# Mutating an antibody Fv against a DUF771 domain-containing protein

The target is a DUF771 domain-containing protein from Limosilactobacillus.

Target sequence: MQELKVNDHVTVKFDEEVVLVPQAQLEDLVNQSLLGRMWKIQDVAKQLGTSREWVRDQILNNPKFANEIGKLKVQGVVVKGPGRTSPWRFKATEFAKWLDQNMTRFNWDSTK

Starting Fv, with each chain numbered sequentially: VH: EVQLQQSGPELVKPGASVKISCKASGYNLTYFDTNWMKQSPEKSLEWIGEIDNLRGNTTDNQKFKAKATLTVDKSSSTAYMQLKSLTSEDSAVYYCARNAGQYWGQGTSVTVSS VL: DIVLTQSPASLAVSLGQRATISCRASESLEKHGNSSLQWYQQKPGQPPKVLIYATSDLESGVPARFSGSGSGTDFSLNIHPVEEDDIAMYFCQQDSDDSVTFGGGTKLEIK

Backbone model:
């Protein structure tokens, strides 16, 4: 049981150990978990709660996003190495932002 | 809006080389790959290879590796395919395409005759 | 390479009826996902034009009477109802990490 005394008359009790942080600092720590990280397609799928095939079909190879994915490739946010067999890689910080900005445009009714 | 304009028909002798151009307009060439296909009257479409327009590296169908060379000129938004040591079996219509085939050029007829 | 076998090679269908074109792959396409199989229409003197991408997704501007289905090794293009404008060659295509291959084509005619 962890306690926080607000003033002489009020105490807040927590059933578990807690750490108090400013909300902006919490948001920064969450964002920093992606800093310097390169994602594989499996990481993108896990982030979205989907399959690798869903990410390939609904995002990477979807004509609706072809121009946008091409732009991300030029910017180095999406990386496909030389040759068709090279894996997809993603700059996690910037690609996560793009995913969040475009999340309502994805076909979530597709189960694949 | 999106167009791939190919160079005109080629009539050449055996042993010659030709260079087919594919000019992209209505989009940024470096956002997409260029693929090349061969179509002869008695055969289905055959894939020749793909060039990454941003980096210039290629993936070639092994059948065409000694026959075709793919290049790109980013400044003119033009992809090229050079066919060398031509024989009558190379007589076909050749297409460029954005990626695997979302948009195609109009085709370039190559006729090899003696 | 993955071989695509189309059947029939030629198909004659009455106006308003259903045309079904089969495409069979020499190995399963499941590891490549649905985006690996497309259908194209080619009219005389014209380049191919994409109809279906990712097995079943209709390209923008293509009439809803075209549909695609299938999985694994077996895929189909369905046209219902067939209209006179549909007289063309039809090709399936796989677009895998290693290669791109096409089916041999199916000629659709109106009888």

All structures and binding outcomes here are computed predictions, not measurements.

## Round 1: light-chain Asn34Tyr

If light-chain Asn34Tyr is tested, it should come out behind the running best, the starting design. In CDR-L1, Asn34 makes a backbone hydrogen bond to the target's helical Asp57. Tyrosine instead leans against target Arg56, and light-chain Ser35 loses some contact with Asp57. The bulky ring may shift the loop, though the contacts alone leave the cause open.

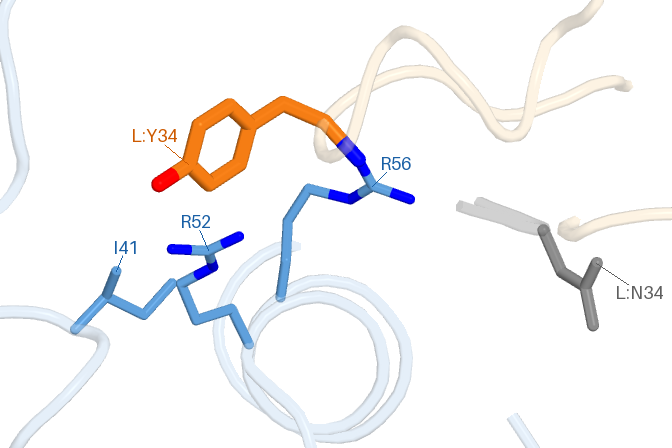
Light-chain Asn34Tyr near target Ile41, Arg52 and Arg56, with the old binder laid onto the new pose (old side chain gray, new orange, target residues blue). These views use one predicted model apiece and draw its polar contacts as dashes; some don't hold up in repeat predictions, and the text doesn't count them.

## Round 2: heavy-chain Phe32Trp and light-chain Ser96Gly

Introducing heavy-chain Phe32Trp and light-chain Ser96Gly sharply decreases predicted affinity. Phe32 rests against target Ala66 and Asn67, while Ser96 makes a backbone hydrogen bond to target Arg84. The variant has no reliable pose. Tryptophan may be too large, or glycine may loosen CDR-L3, but their effects cannot be separated.

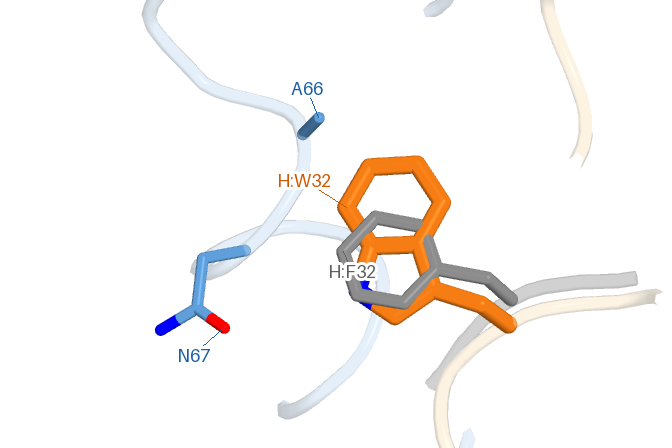
Heavy-chain Phe32Trp beside target Ala66 and Asn67, with the variant laid onto the earlier pose.

## Round 3: heavy-chain Gln102Thr

In the predictions, heavy-chain Gln102Thr appears neutral. This CDR-H3 glutamine only grazes target Pro63, and the shorter threonine makes no consistent contact, so there seems little to lose. Gln102 stays.

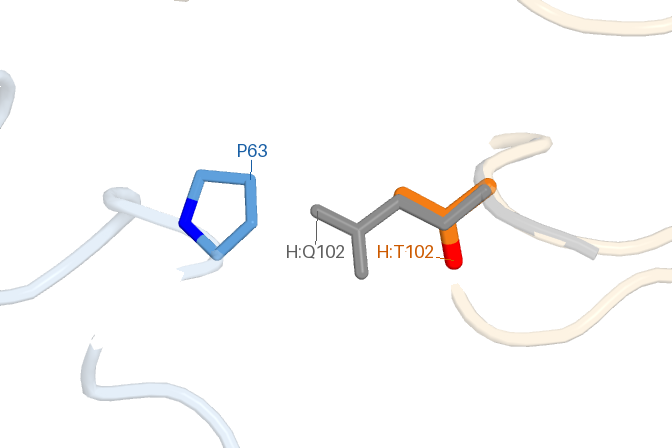
Heavy-chain Gln102Thr near target Pro63.

## Round 4: light-chain Asp97Gln

Swap in light-chain Asp97Gln and the Fv is expected to bind much like the running best. In CDR-L3, Asp97 brushes target Arg84 and Thr85. Glutamine gains a backbone hydrogen bond to Arg84, while light-chain Asn34 and Ser35 lose contacts with target Asp57. Gains and losses may cancel, and Asp97 stays.

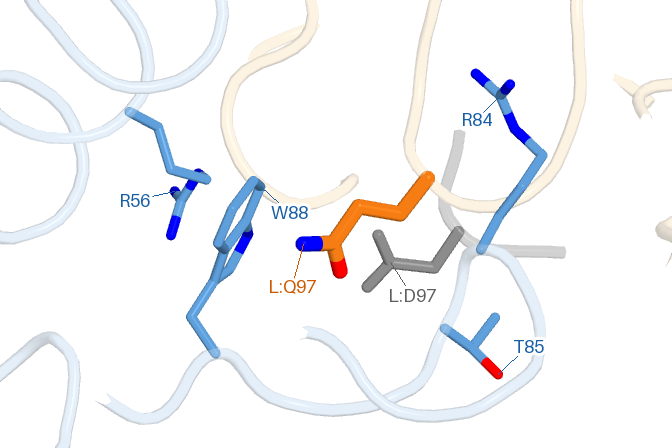
Light-chain Asp97Gln with target Arg56, Arg84, Thr85 and Trp88.

## Round 5: heavy-chain Tyr31Leu and Thr59Gln

Tested together, heavy-chain Tyr31Leu and Thr59Gln should fall far behind the running best. Tyr31 in CDR-H1 covers a helical patch formed by target Asn67, Gly70, Lys71 and Val74. Thr59 in CDR-H2 lies against target Arg84 and hydrogen-bonds to its backbone. The variant cannot be placed with confidence, and with two contact sites altered, either mutation could be responsible.

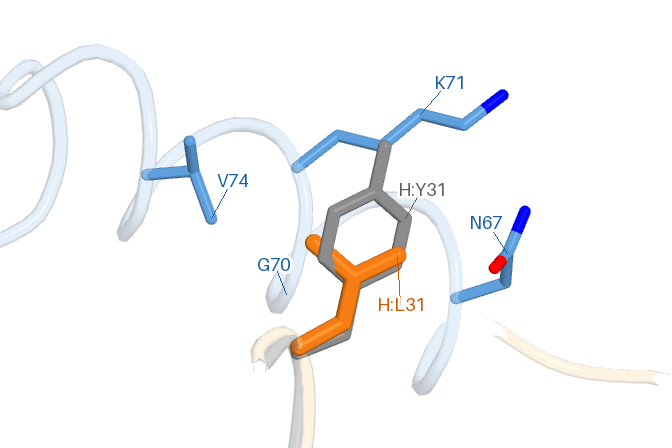
Heavy-chain Tyr31Leu with target Asn67, Gly70, Lys71 and Val74.

## Round 6: heavy-chain Glu50Arg

Introducing heavy-chain Glu50Arg decreases computed affinity. Glu50 in CDR-H2 forms a salt bridge with target Arg84, whereas the new arginine finds no stable partner. Heavy-chain Trp47 and Thr59 also lose Arg84, though light-chain Asp97 gains contact with it. Replacing attraction with like-charge repulsion probably displaces Arg84 from its cradle between the two chains.

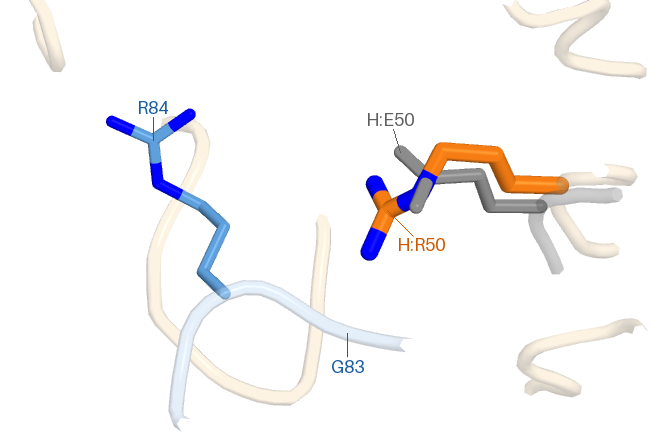
Heavy-chain Glu50Arg near target Gly83 and Arg84.

## Round 7: heavy-chain Asp33Glu

As modelled, heavy-chain Asp33Glu appears neutral for binding. Asp33 in CDR-H1 just reaches target Lys73, and the longer glutamate forms a salt bridge with it. A new ion pair can bring little benefit because both charges must shed water, which may be the case here. Asp33 stays.

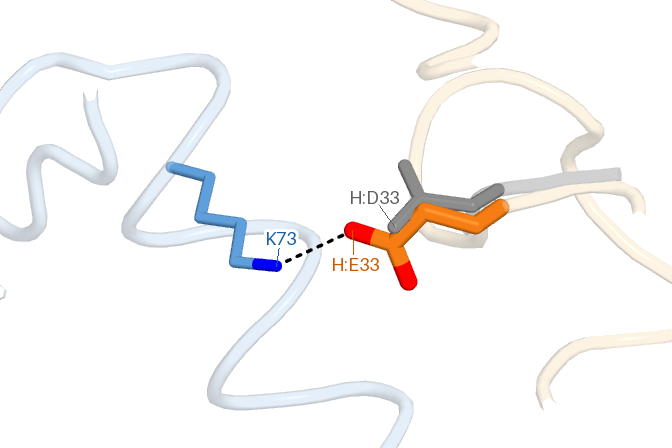
Heavy-chain Asp33Glu beside target Lys73.

## Round 8: light-chain Ser35Lys

Swap in light-chain Ser35Lys and predicted binding stays about level. Ser35 hydrogen-bonds to target Asp57 and Asn61. Lysine still lies against Asp57 but makes none of those bonds, and light-chain Asn34 loses its bond too. This polar network seems dispensable, so its disruption probably does not explain round 1 by itself. Ser35 stays.

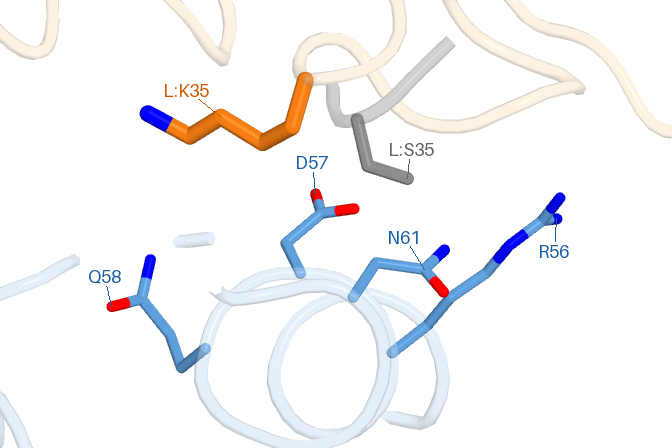
Light-chain Ser35Lys with target Arg56, Asp57, Gln58 and Asn61.

## Round 9: heavy-chain Asn35Asp

If heavy-chain Asn35Asp is tested, it should trail the running best by a wide margin. Asn35 in CDR-H1 makes only glancing contact with target Arg84, and the variant yields no dependable pose. An acid near arginine looks attractive, and the contacts do not explain the drop. One possibility is that another charge near heavy-chain Glu50 disturbs the Fv itself.

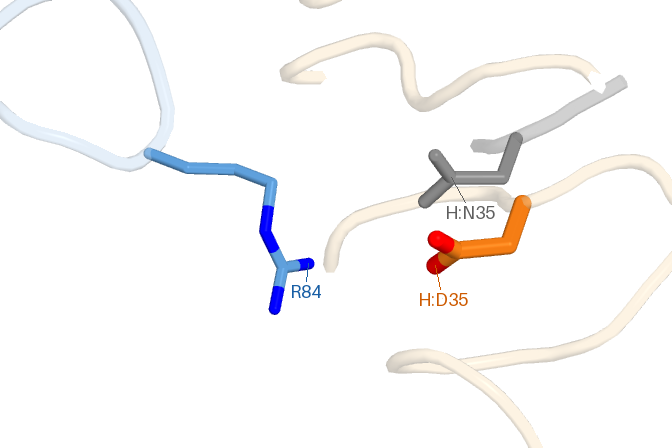
Heavy-chain Asn35Asp near target Arg84.

## Round 10: heavy-chain Thr30Pro and light-chain Glu59Tyr

Introducing heavy-chain Thr30Pro and light-chain Glu59Tyr increases predicted affinity, and both are carried forward in the new running best. Pro30 skims target Val74, as threonine does. In CDR-L2, Glu59 has no lasting contact, but tyrosine settles against target Pro63. Light-chain Asn34 and Ser35 lose some contact with target Asp57.

Aromatic rings pair well with proline rings, which makes Tyr59 a plausible contributor. However, Pro30 could help by stiffening CDR-H1, and neither mutation is tried alone.

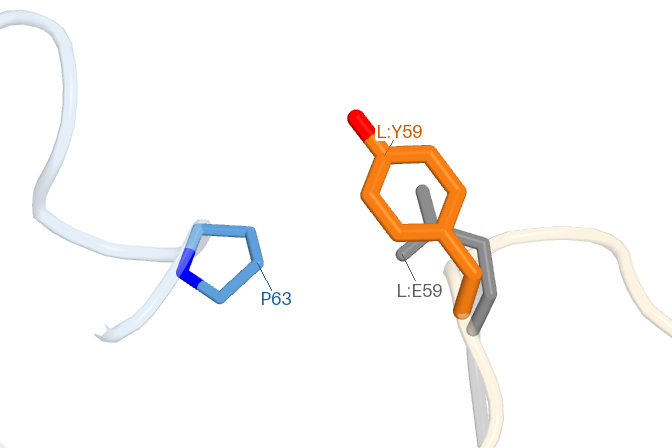
Light-chain Glu59Tyr beside target Pro63.

## Round 11: heavy-chain Arg55Lys and Asn99Glu

In the predictions, heavy-chain Arg55Lys with Asn99Glu appears to compromise binding. Arg55 in CDR-H2 lightly contacts target Val79 through Pro82, while lysine brushes only Val79 and Lys80. Position 99 in CDR-H3 has no regular target contact as either residue, and heavy-chain Tyr31 gains a backbone hydrogen bond to target Lys73. These small shifts do not clearly account for the decline.

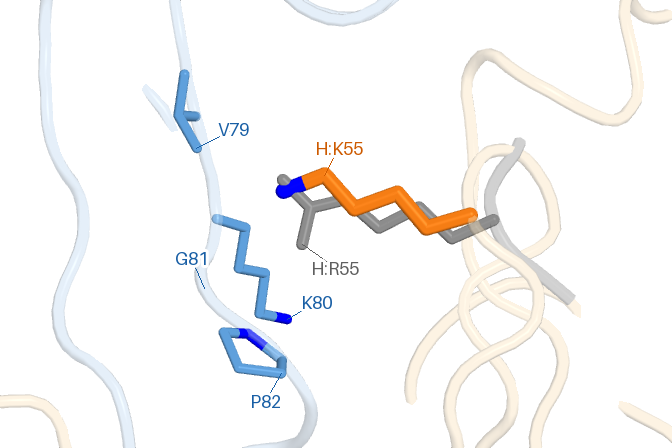
Heavy-chain Arg55Lys with target Val79, Lys80, Gly81 and Pro82.

## Round 12: heavy-chain Tyr31Ile

Swap in heavy-chain Tyr31Ile and the Fv is predicted to be a far weaker binder. Isoleucine keeps target Gly70 and Lys71 but loses Asn67 and Val74. Glycine leaves a flat spot on a helix, which a broad ring can probably cover better than a branched aliphatic side chain. That reading also fits the leucine variant of round 5, and here position 31 changes alone.

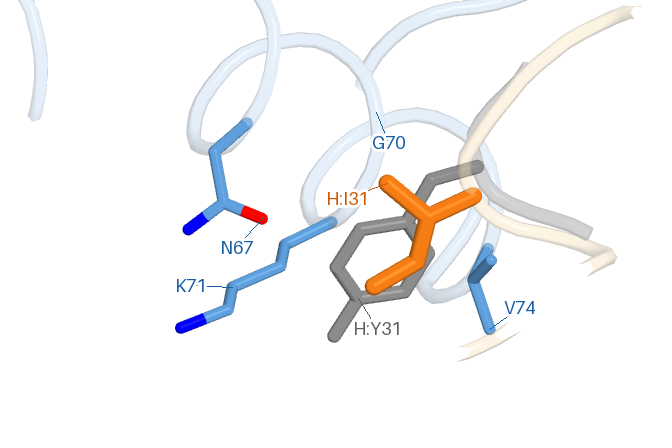
Heavy-chain Tyr31Ile with target Asn67, Gly70, Lys71 and Val74.

## Round 13: light-chain Ser35Tyr

If light-chain Ser35Tyr is tested, it should finish about level with the running best. Ser35 now sits loosely by target Arg56, Asp57 and Asn61. Tyrosine lies against Arg56 and adds a backbone hydrogen bond to it. With serine, lysine and tyrosine all tolerated, this position seems to care little about its side chain. Ser35 stays.

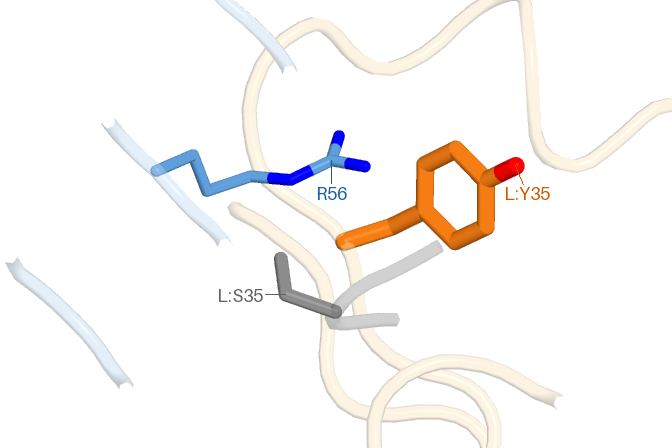
Light-chain Ser35Tyr beside target Arg56, with the old binder laid onto the new pose.

## Round 14: light-chain His32Gly and Val100Leu

Introducing light-chain His32Gly and Val100Leu leaves computed affinity essentially unchanged. Glycine loses the backbone hydrogen bond from His32 to target Arg56, while the longer leucine in CDR-L3 turns a faint contact with target Arg84 into close packing. Elsewhere, light-chain Ser35 bonds to target Arg56, light-chain Tyr53 meets target Asn62, and light-chain Asp57 hydrogen-bonds to target Gln58. The changes may offset each other, and neither mutation is kept.

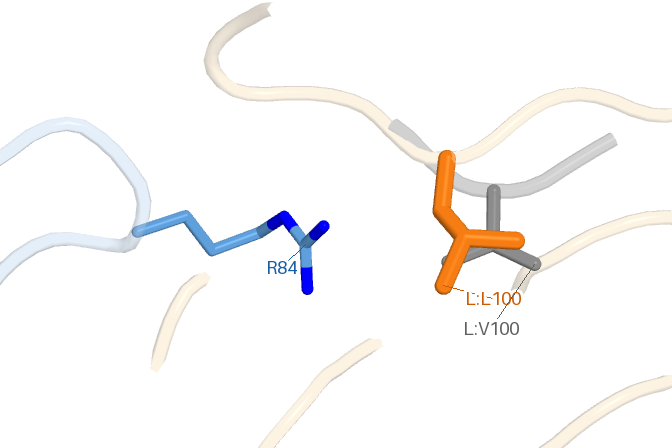
Light-chain Val100Leu beside target Arg84.

## Round 15: heavy-chain Asn57Tyr

As modelled, heavy-chain Asn57Tyr appears to boost binding, and it joins the running best. Asn57 in CDR-H2 contacts only target Pro82, whereas tyrosine spans both Gly81 and Pro82. A glycine-proline loop offers exposed backbone and a nonpolar ring, a likely match for an aromatic face. Heavy-chain Gln102 also closes on target Pro63, and light-chain Ser35 regains contact with target Asp57.

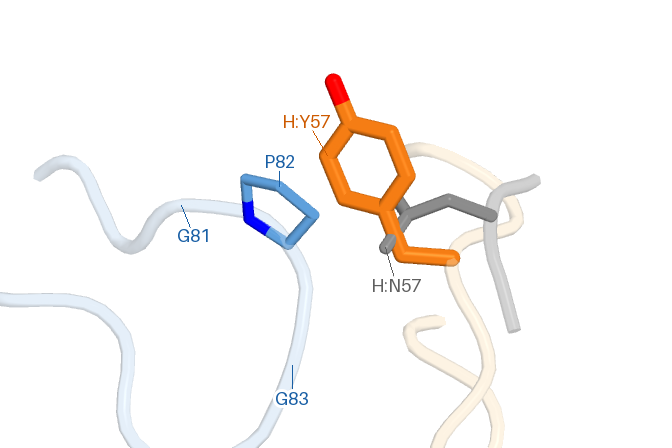
Heavy-chain Asn57Tyr with target Gly81, Pro82 and Gly83.

## Round 16: heavy-chain Tyr57Asp and light-chain Tyr53Lys

Swap in heavy-chain Tyr57Asp and light-chain Tyr53Lys and the Fv is expected to bind more weakly. Aspartate gives up target Gly81 and Pro82. Framework Tyr53 rests on target Asn62 and Pro63 and hydrogen-bonds to Asn62, while lysine only grazes target Asp57, Asn61 and Pro63. The contacts gained by heavy-chain Gln102 and light-chain Ser35 also vanish. Removing two rings from prolines probably hurts, though the cost cannot be apportioned.

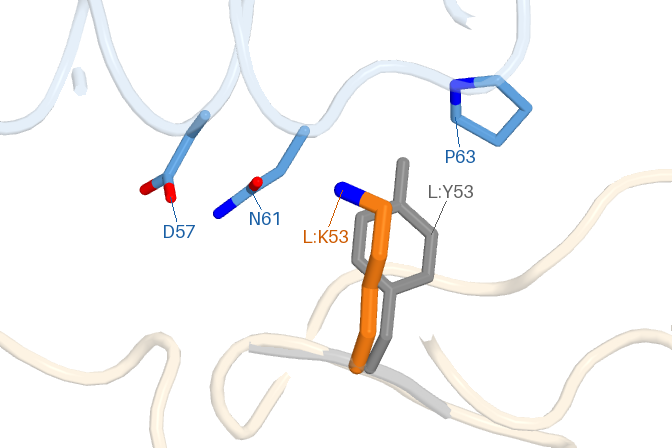
Light-chain Tyr53Lys near target Asp57, Asn61 and Pro63, with the old binder laid onto the new pose.

## Round 17: light-chain Tyr53Phe

If light-chain Tyr53Phe is tested, it should roughly match the running best. Phenylalanine keeps target Pro63 but loses target Asn62, including the hydrogen bond. The hydroxyl therefore seems optional, and any contribution probably comes from the ring. Tyr53 stays.

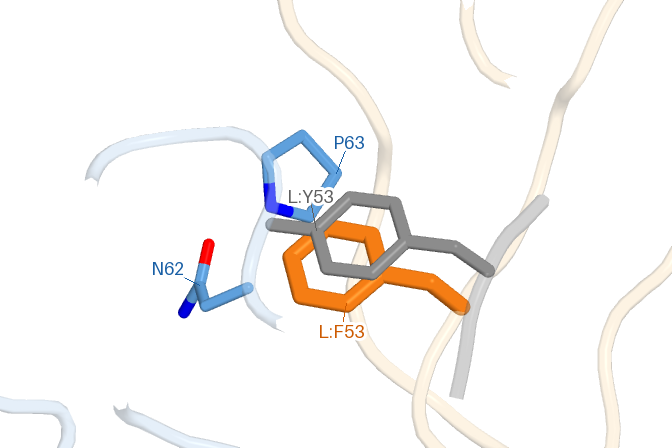
Light-chain Tyr53Phe with target Asn62 and Pro63.

## The overall best design

The best design comes from round 15 and carries heavy-chain Thr30Pro and Asn57Tyr with light-chain Glu59Tyr. It is predicted to bind far better than the start, with moderate confidence in its modelled interface.

Final sequence: VH: EVQLQQSGPELVKPGASVKISCKASGYNLPYFDTNWMKQSPEKSLEWIGEIDNLRGYTTDNQKFKAKATLTVDKSSSTAYMQLKSLTSEDSAVYYCARNAGQYWGQGTSVTVSS VL: DIVLTQSPASLAVSLGQRATISCRASESLEKHGNSSLQWYQQKPGQPPKVLIYATSDLYSGVPARFSGSGSGTDFSLNIHPVEEDDIAMYFCQQDSDDSVTFGGGTKLEIK

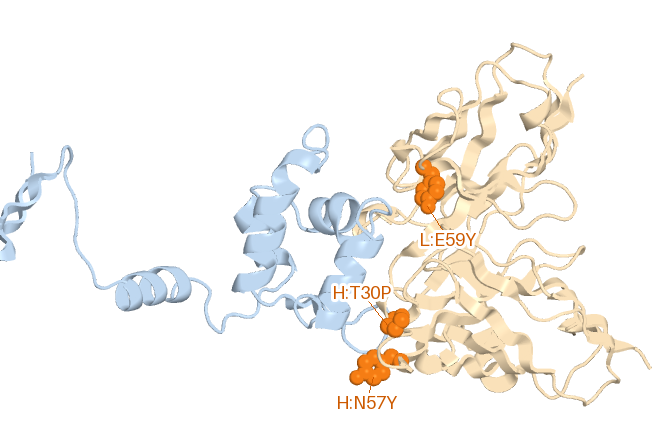
The whole final complex, with the target pale blue, the binder pale orange and side chains that differ from the start as orange spheres.

## What this target wants from a binder

The predictions favor aromatic rings over the target's glycines and prolines. Heavy-chain Tyr31 covers the helix around target Gly70, with heavy-chain Phe32 alongside on target Ala66 and Asn67. Heavy-chain Tyr57 covers target Gly81 and Pro82. Light-chain Tyr53, where phenylalanine also serves, shares target Pro63 with light-chain Tyr59, whose benefit is seen only together with heavy-chain Pro30.

They also favor acidic partners for target Arg84, supplied by heavy-chain Glu50 and light-chain Asp95, with heavy-chain Trp47 and Thr59 packed around it. Heavy-chain Asp33 pairs with target Lys73 in the final model, but lengthening that acid brings no predicted gain, and neither does varying light-chain Ser35.

The predictions argue against a branched aliphatic residue at heavy-chain 31, a positive charge at heavy-chain 50, aspartate at heavy-chain 35 and tyrosine at light-chain 34.